# Reading a nanobody interface, mutation by mutation

The target is an IPExxxVDY family protein from a Bacteroidota bacterium, possibly just one domain of it.

Target sequence: MAKFTLDIEYDYDFNLIGLCCHARDYKICWSINNYLGFDFTRQDNLKLITKVSTSEFSFFYYEDEDAQQEYSLISNRGTGGLLLPEQKQADYFLKLSGPVSNKQMERLIGKLKELDIIITAFPIEVEHLKSKQNLLLE

Its site includes a helix carrying N34, Y35 and L36, followed by a loop of G37, F38 and D39. Nearby lie an acidic patch around D64 and D66, and a second helix presenting Q104, R107, K111 and E114.

The binder is a 116-residue nanobody, numbered sequentially rather than by an antibody scheme.

Starting design: QVQLVESGGGLVRTGGSLRLSCAASGSISRNNVAKWYRQAPGLQREWIATIFRGGSTDYASSVEGRFTGSRENEETVYLYLNNLEPEDTAVYYCEVFDTRDFETYWGQGTQVTVSS

The two are predicted to dock like this:
């Protein structure tokens, strides 16, 4: 048996924000850092590998060890398509892992909307995404 | 968990100068952005300066050239008020956004009174 098999349950216990922004990846990263005080740094691109292609997406990362929070800023538009095709209206995603309440998320979304280059920001329900496995960054 | 304390206000004559400070304590984010506001009696609170985490600044046109903001460190920012006029009389507030809890914190304010 095998059934089982193992207990494979991927951790989708994170918050996701969609960002609508026409600016290039380095500009949105700089703006979030400069105006809100985050400390994102560019990483090697996130690679999504399929049988027929590899797509690469801009990837920025920040960890606050004292708050046990991890942040990822990821482009939705890559070299071979979208990271989350069901969310094609988003240009970027902000992923937050760690302890954050719904009210804290509402405040963060509000602050993001204050940035001139961000057209809008909205929470995304990860549970219902068909492509949510693409957000597992390890 | 963040406490902000403004200080440095007082009574000063027209043309005088003051240095305001805003000191944060507790578990403050190292990457804060601090803003200065003021509120004169009967008026709305007015944004006057932003001090970014790296020490660069932005000012409202009403105070540009007369007021200078600076960052000493991640916990303390200053606002230098020069060539003060009676119209600068107000309570001055500092505001900090904390990237750990996404809260905006305000101090209790420091009174600046400019006499003729």
């Amino acid at each position: 048996m095998a059934k089982f098999t193992l207990d494979i349950e991927y951790d989708y216990d994170f918050n996701l924000i969609g960002l609508c922004c026409h600016a290039r990846d380095y500009k949105i990263c700089w703006s979030i850092n400069n105006y809100l005080g985050f400390d994102f740094t560019r990483q090697d691109n996130l690679k999504l590998i399929t049988k027929v292609s590899t797509s690469e997406f801009s990837f920025f990362y920040y960890e606050d060890e004292d708050a046990q929070q991890e942040y990822s800023l990821i482009s939705n538009r890559g070299t071979g398509g979208l990271l989350l095709p069901e969310q094609k209206q988003a240009d970027y995603f902000l992923k937050l892992s760690g302890p954050v309440s719904n009210k804290q998320m509402e405040r963060l979304i509000g602050k993001l909307k204050e940035l001139d280059i961000i057209i809008t920001a909205f929470p995304i329900e990860v549970e219902h995404l068909k492509s949510k496995q693409n957000l597992l960054l390890e | 968990q963040v406490q902000l304390v403004e200080s440095g206000g007082g009574l000063v004559r027209t043309g005088g100068s003051l240095r305001l400070s805003c000191a944060a304590s507790g578990s403050i984010s190292r990457n804060n952005v601090a803003k200065w506001y003021r509120q004169a009696p009967g008026l709305q609170r007015e944004w006057i300066a932003t001090i970014f985490r790296g020490g660069s600044t932005d000012y409202a046109s009403s105070v540009e050239g007369r007021f200078t903001g600076s960052r000493e460190n991640e916990e303390t920012v200053y606002l230098y008020l020069n060539n003060l006029e009676p119209e600068d009389t107000a309570v001055y507030y500092c505001e900090v956004f904390d990237t750990r809890d996404f809260e905006t914190y305000w101090g209790q304010g420091t009174q600046v009174t400019v006499s003729s």

All structures and binding effects here are computed, and would take experiments to confirm. Each round mutates the best nanobody so far, the incumbent.

## Round 1: R53Y + S56D + F102W

This variant is a far poorer predicted binder, with no reliable placement on the target. In the incumbent, CDR2's R53 forms a salt bridge with target D39, S56 grazes target N34, and CDR3's F102 nestles among target F38, Y71, L96 and L108. Tyrosine gives up the salt bridge and tryptophan may crowd its neighbors, but the effects cannot be separated.

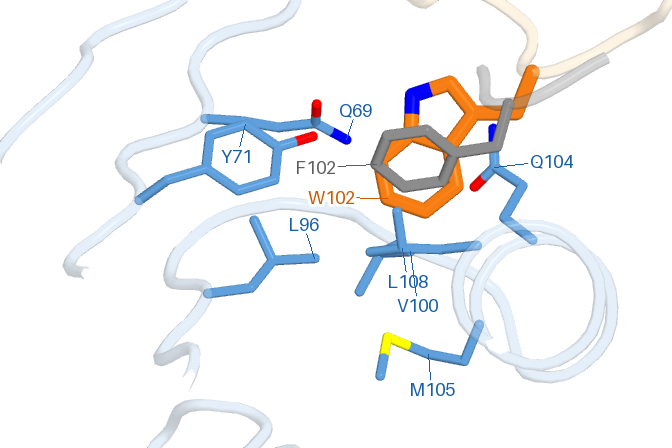
F102W near target Y71, L96 and L108, with the old side chain in gray, the new one in orange and target residues in blue. In every panel, a dashed line is a polar contact in that particular model; the text counts only contacts that most of the models share.

## Round 2: V33G

The design ranks far worse. The nanobody's V33, in CDR1, rests against target L36, and with glycine no dependable pose emerges. Losing that hydrophobic contact, loosening the backbone, or both could be responsible.

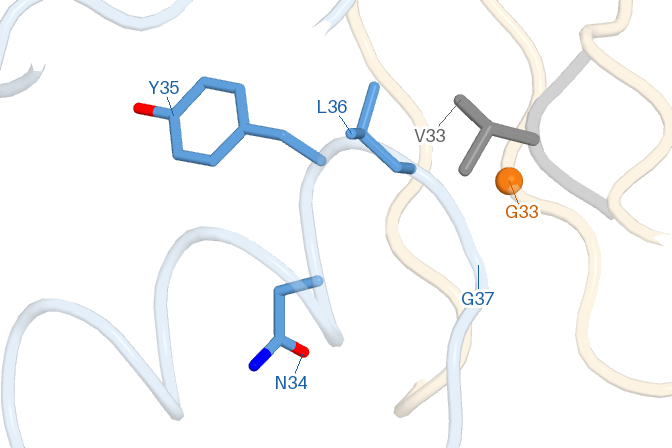
V33G beside target Y35, L36 and G37.

## Round 3: F102G

This mutation is computed to be highly unfavorable. The phenylalanine touches target F38, Y71, L96, V100, Q104 and L108, while its backbone hydrogen-bonds to target R107. Glycine leaves the complex without a credible pose, suggesting that CDR3 needs a side chain here to fill space or hold its shape.

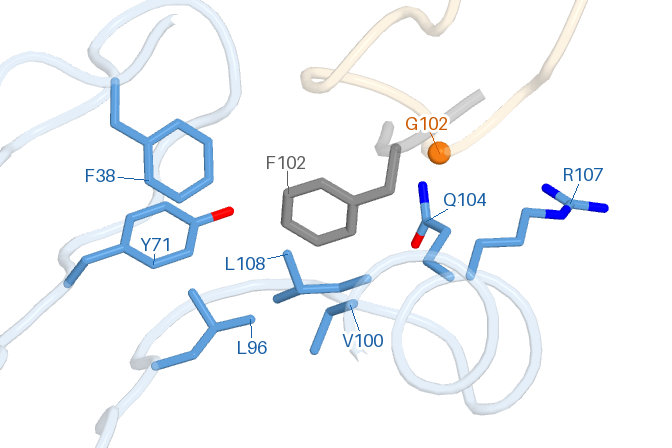
F102G among target F38, Y71, L96 and L108.

## Round 4: D101F

The variant is predicted to bind worse. Position 101 of CDR3 hydrogen-bonds to target R107 through its backbone, both before and after. The ring adds no steady contact, and the nanobody's N31 loses touch with target G37, so the cost may be indirect.

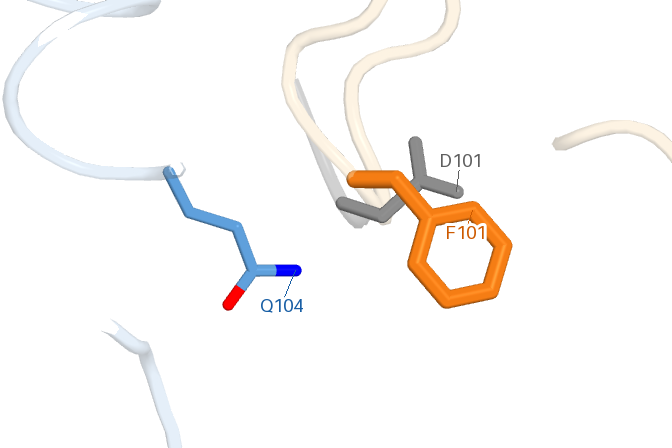
D101F near target Q104.

## Round 5: F52S + F97D + F102W

Together these are expected to reduce affinity sharply, and the model cannot settle on a pose. The incumbent's F52 lies against target N34 and Y35, and its F97 against target L36 and K111. Aspartate is a doubtful partner for leucine, though F52S and the enlarged ring at 102 could also contribute.

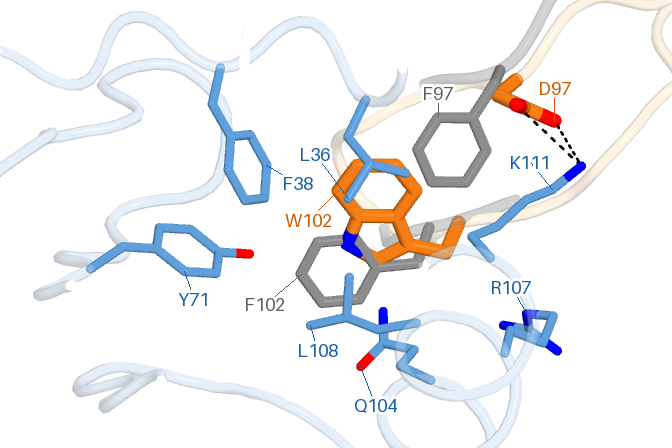
F102W and F97D with target L36, F38, Y71 and K111.

## Round 6: N31I + T99R + T104D

The design ranks about the same. In CDR3, R99 keeps threonine's contacts with target F38 and Y71 and adds salt bridges to target D39 and D64. D104 pairs with target K111, which threonine only brushed. In CDR1, I31 loses asparagine's contact with target G37. The new charge pairs bring no net gain, and the incumbent stays.

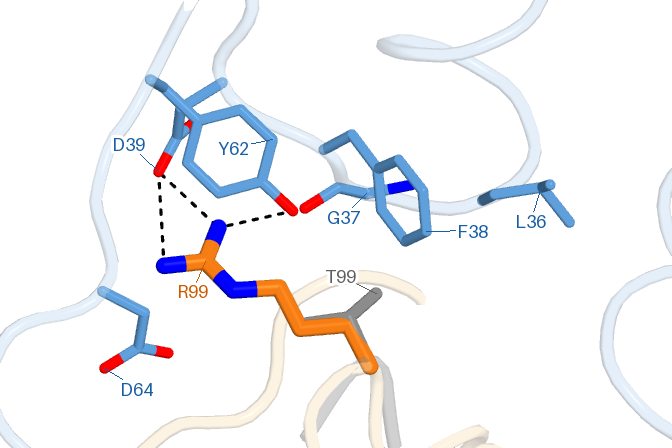
T99R near target F38, D39 and D64.

## Round 7: F52T + T99S + F102L

This variant is a far better predicted binder and becomes the incumbent. All three side chains shrink. T52 keeps target N34 but releases Y35. S99 stays against target F38 and hydrogen-bonds to the G37 backbone, giving up the bond to Y71. L102 retains target Q104 and the backbone bond to R107, but loses phenylalanine's hydrophobic contacts.

Elsewhere, the nanobody's V33 and D58 both reach target Y35, and its K35 forms a salt bridge with target E114, although its D101 loses a backbone bond to R107. Smaller side chains may let the whole nanobody sit more comfortably, but no single mutation can take the credit.

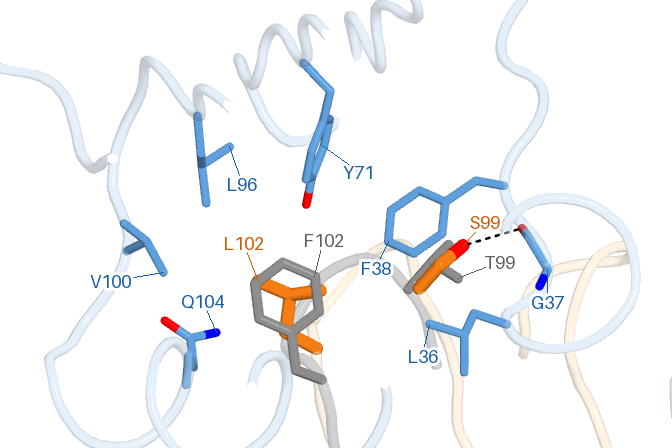
F102L and T99S with target G37, F38, Y71 and Q104.

## Round 8: V33M

Methionine ranks worse. Valine touches target Y35 and L36, whereas the longer side chain trades L36 for K111. The hydrogen bond from the nanobody's D58 to target Y35 also disappears. Taken with V33G, this suggests that position 33 needs a compact hydrophobic side chain.

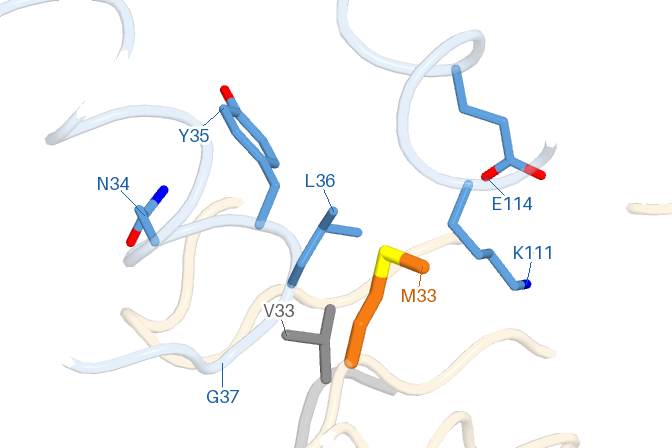
V33M near target Y35, L36 and K111.

## Round 9: F97L + R100I + E103L

The combination is computed to be unfavorable. L97 keeps target L36 but no longer reaches K111. I100 replaces arginine's salt bridges to target D64 and D66 with close contact to D64 and A67 and a backbone bond to Q104. L103 touches target R107 but cannot form glutamate's salt bridge.

The nanobody's K35 also loses target E114, while its R30 picks up target D66. Placing hydrocarbon beside charged residues plausibly costs more than the new contacts return.

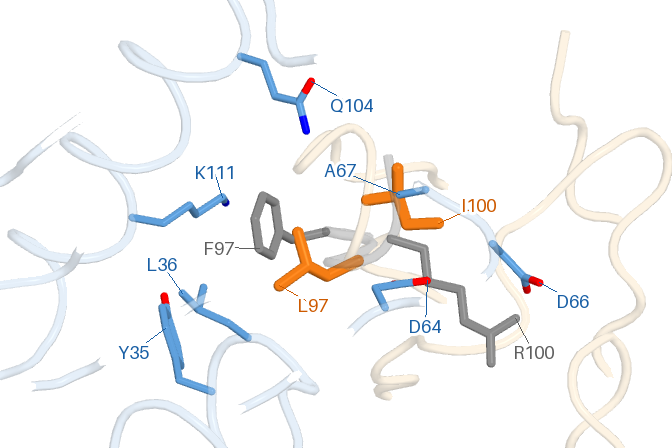
R100I and F97L with target L36, D64, D66 and K111.

## Round 10: S99A

Alanine is expected to enhance affinity, and this design takes over as incumbent. It keeps the contact with target F38 but drops serine's hydrogen bond to the G37 backbone, which the nanobody's N31 now supplies. R53 of the nanobody loses its bond to the target F38 backbone. With N31 satisfying G37, a small nonpolar group may be the easier one to bury.

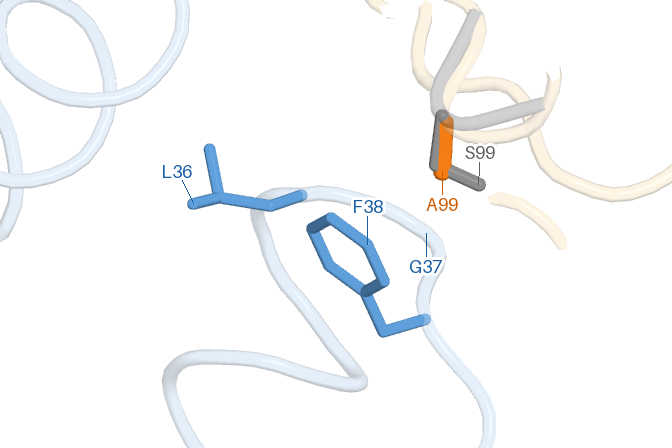
S99A beside target L36, G37 and F38.

## Round 11: S56Q

Predicted binding is essentially unchanged, so the incumbent stands. Serine at this CDR2 position has no steady target contact, and glutamine only skims target W30 and N34, as befits the edge of an interface.

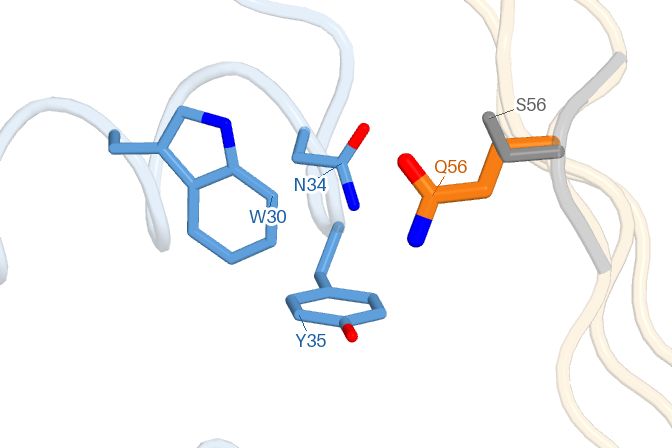
S56Q near target W30 and N34.

## Round 12: T52H + E95Y + R100E

This design is predicted to bind far worse and has no trustworthy pose. Histidine adds bulk where T52 meets target N34, and tyrosine removes the salt bridge between the nanobody's E95 and target K111. R100E puts a negative charge where arginine lay against target D64. Repulsion is a plausible cause, though it is not tested alone.

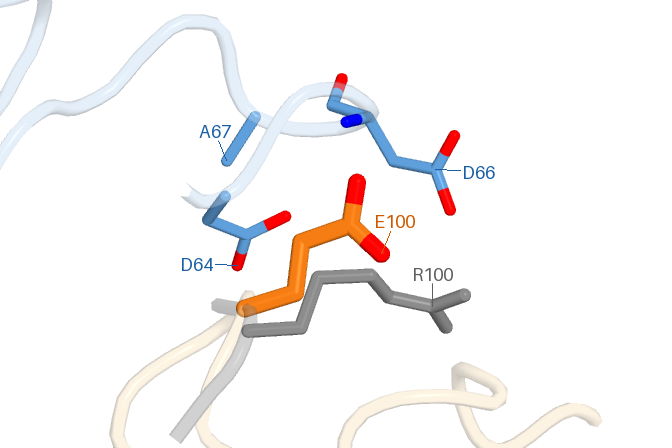
R100E by target D64, D66 and A67.

## Round 13: T104E

The mutation is computed to be roughly neutral and is not kept. Threonine leans on target K111, while glutamate forms salt bridges with both R107 and K111. It also approaches the like-charged target E114. That repulsion, or the cost of stripping water from charged groups, may cancel the benefit.

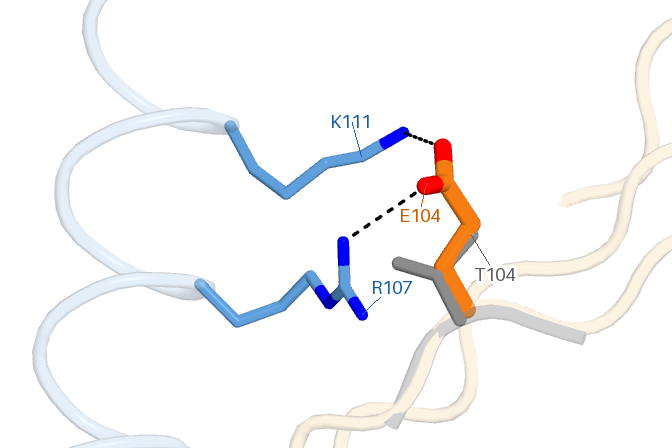
T104E with target R107 and K111.

## Round 14: F97W + L102T + T104K

The variant ranks far worse, and its placement is uncertain. Tryptophan enlarges the ring that meets target L36 and K111, threonine shortens the side chain beside target Q104, and lysine brings positive charge toward target K111. Any of these could upset CDR3.

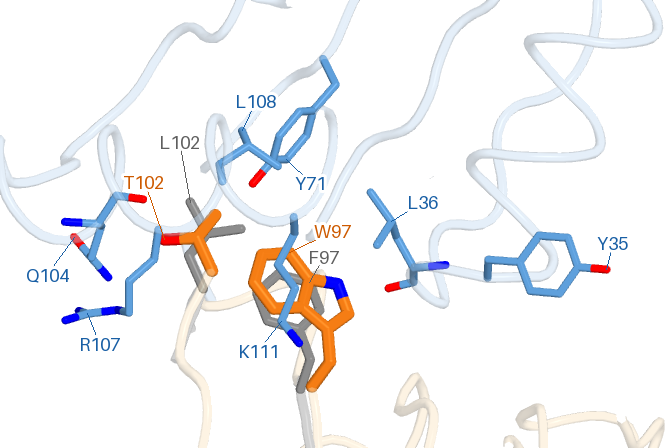
L102T and F97W near target L36, Q104 and K111, with the variant laid onto the earlier design's pose.

## Round 15: R53K + S56Q + R100H

This trio is predicted to bind better and gives a new incumbent. K53 preserves arginine's salt bridge to target D39 and adds hydrogen bonds to the G37 and F38 backbone. H100 hydrogen-bonds to target D64 and lies against D64, D66 and A67, where arginine touched only D64. The nanobody's N31 gains a bond to target D39.

Q56 merely brushes target N34 and was neutral alone, so the gain probably comes from position 53, position 100 or both.

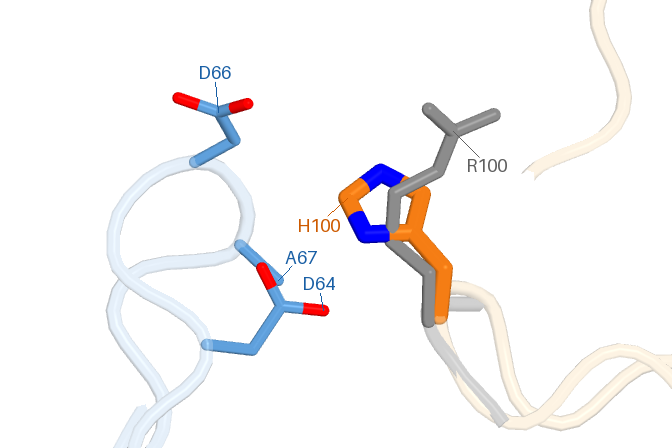
R100H with target D64, D66 and A67.

## Round 16: Q56S

The reversion ranks about level, and the incumbent keeps its glutamine. Either side chain makes only glancing contact with target N34, supporting the view that Q56 contributes little.

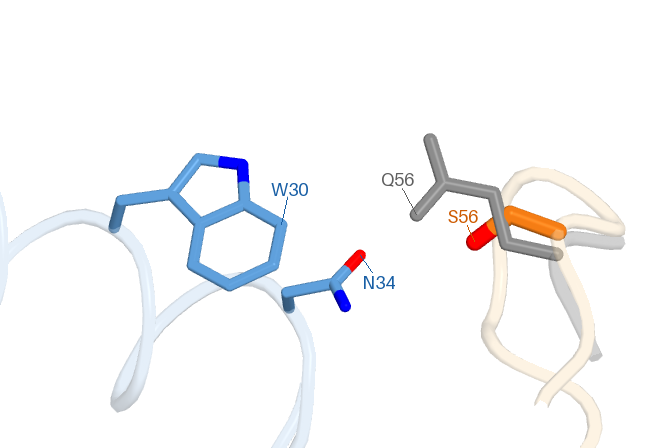
Q56S near target W30 and N34.

## Round 17: H100N

Asparagine makes a poorer predicted binder. It still touches target D64, but its hydrogen bond moves to Y62, and histidine's contacts with D66 and A67 vanish. The nanobody's N31 also turns to target Y62, abandoning G37 and D39. The ring seems to cover the acidic patch better, and may help keep N31 in place.

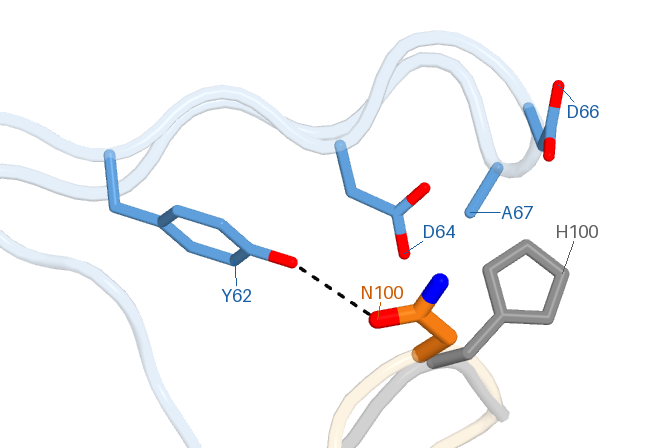
H100N with target Y62, D64, D66 and A67.

## The resulting design

The overall best is the round 15 design, which carries F52T + R53K + S56Q + T99A + R100H + F102L. It is predicted to bind far better than the start, with a confidently modelled interface.

Final design: QVQLVESGGGLVRTGGSLRLSCAASGSISRNNVAKWYRQAPGLQREWIATITKGGQTDYASSVEGRFTGSRENEETVYLYLNNLEPEDTAVYYCEVFDAHDLETYWGQGTQVTVSS

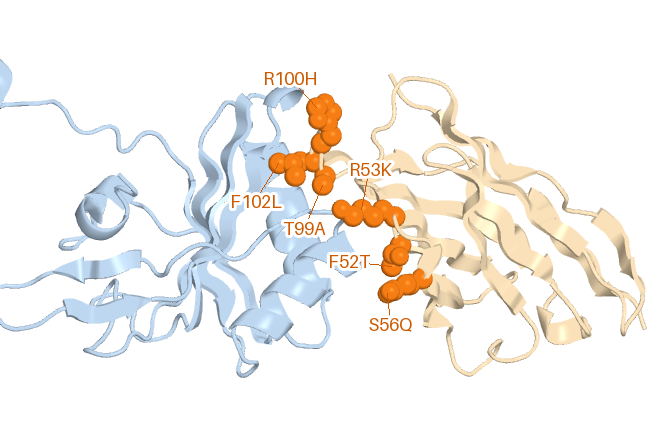
The whole final complex, with the target in pale blue, the nanobody in pale orange and side chains that differ from the start as orange spheres.

## What this target wants from a binder

The predictions favor closely fitting side chains around target Y35, L36 and F38. On the nanobody, that means valine at 33, where smaller and longer replacements both lose, and alanine at 99. F97 covers target L36 and K111, and every replacement tried belongs to a losing combination. T52 and L102 arrive with the largest predicted gain, although neither is tested alone.

Polar partners surround these contacts. The nanobody's N31 and K53 engage the target's G37–D39 loop, and its H100 meets the acidic patch, where histidine outranks asparagine. Its D58 hydrogen-bonds to target Y35, while its K35, E95 and E103 pair with target E114, K111 and R107, respectively.

The predictions argue against glycine at nanobody positions 33 and 102 and phenylalanine at 101. With less certainty, they discourage tryptophan at 97 or 102 and an acid at 100. Position 56 accepts serine or glutamine equally, and extra salt bridges from 104 bring no computed gain.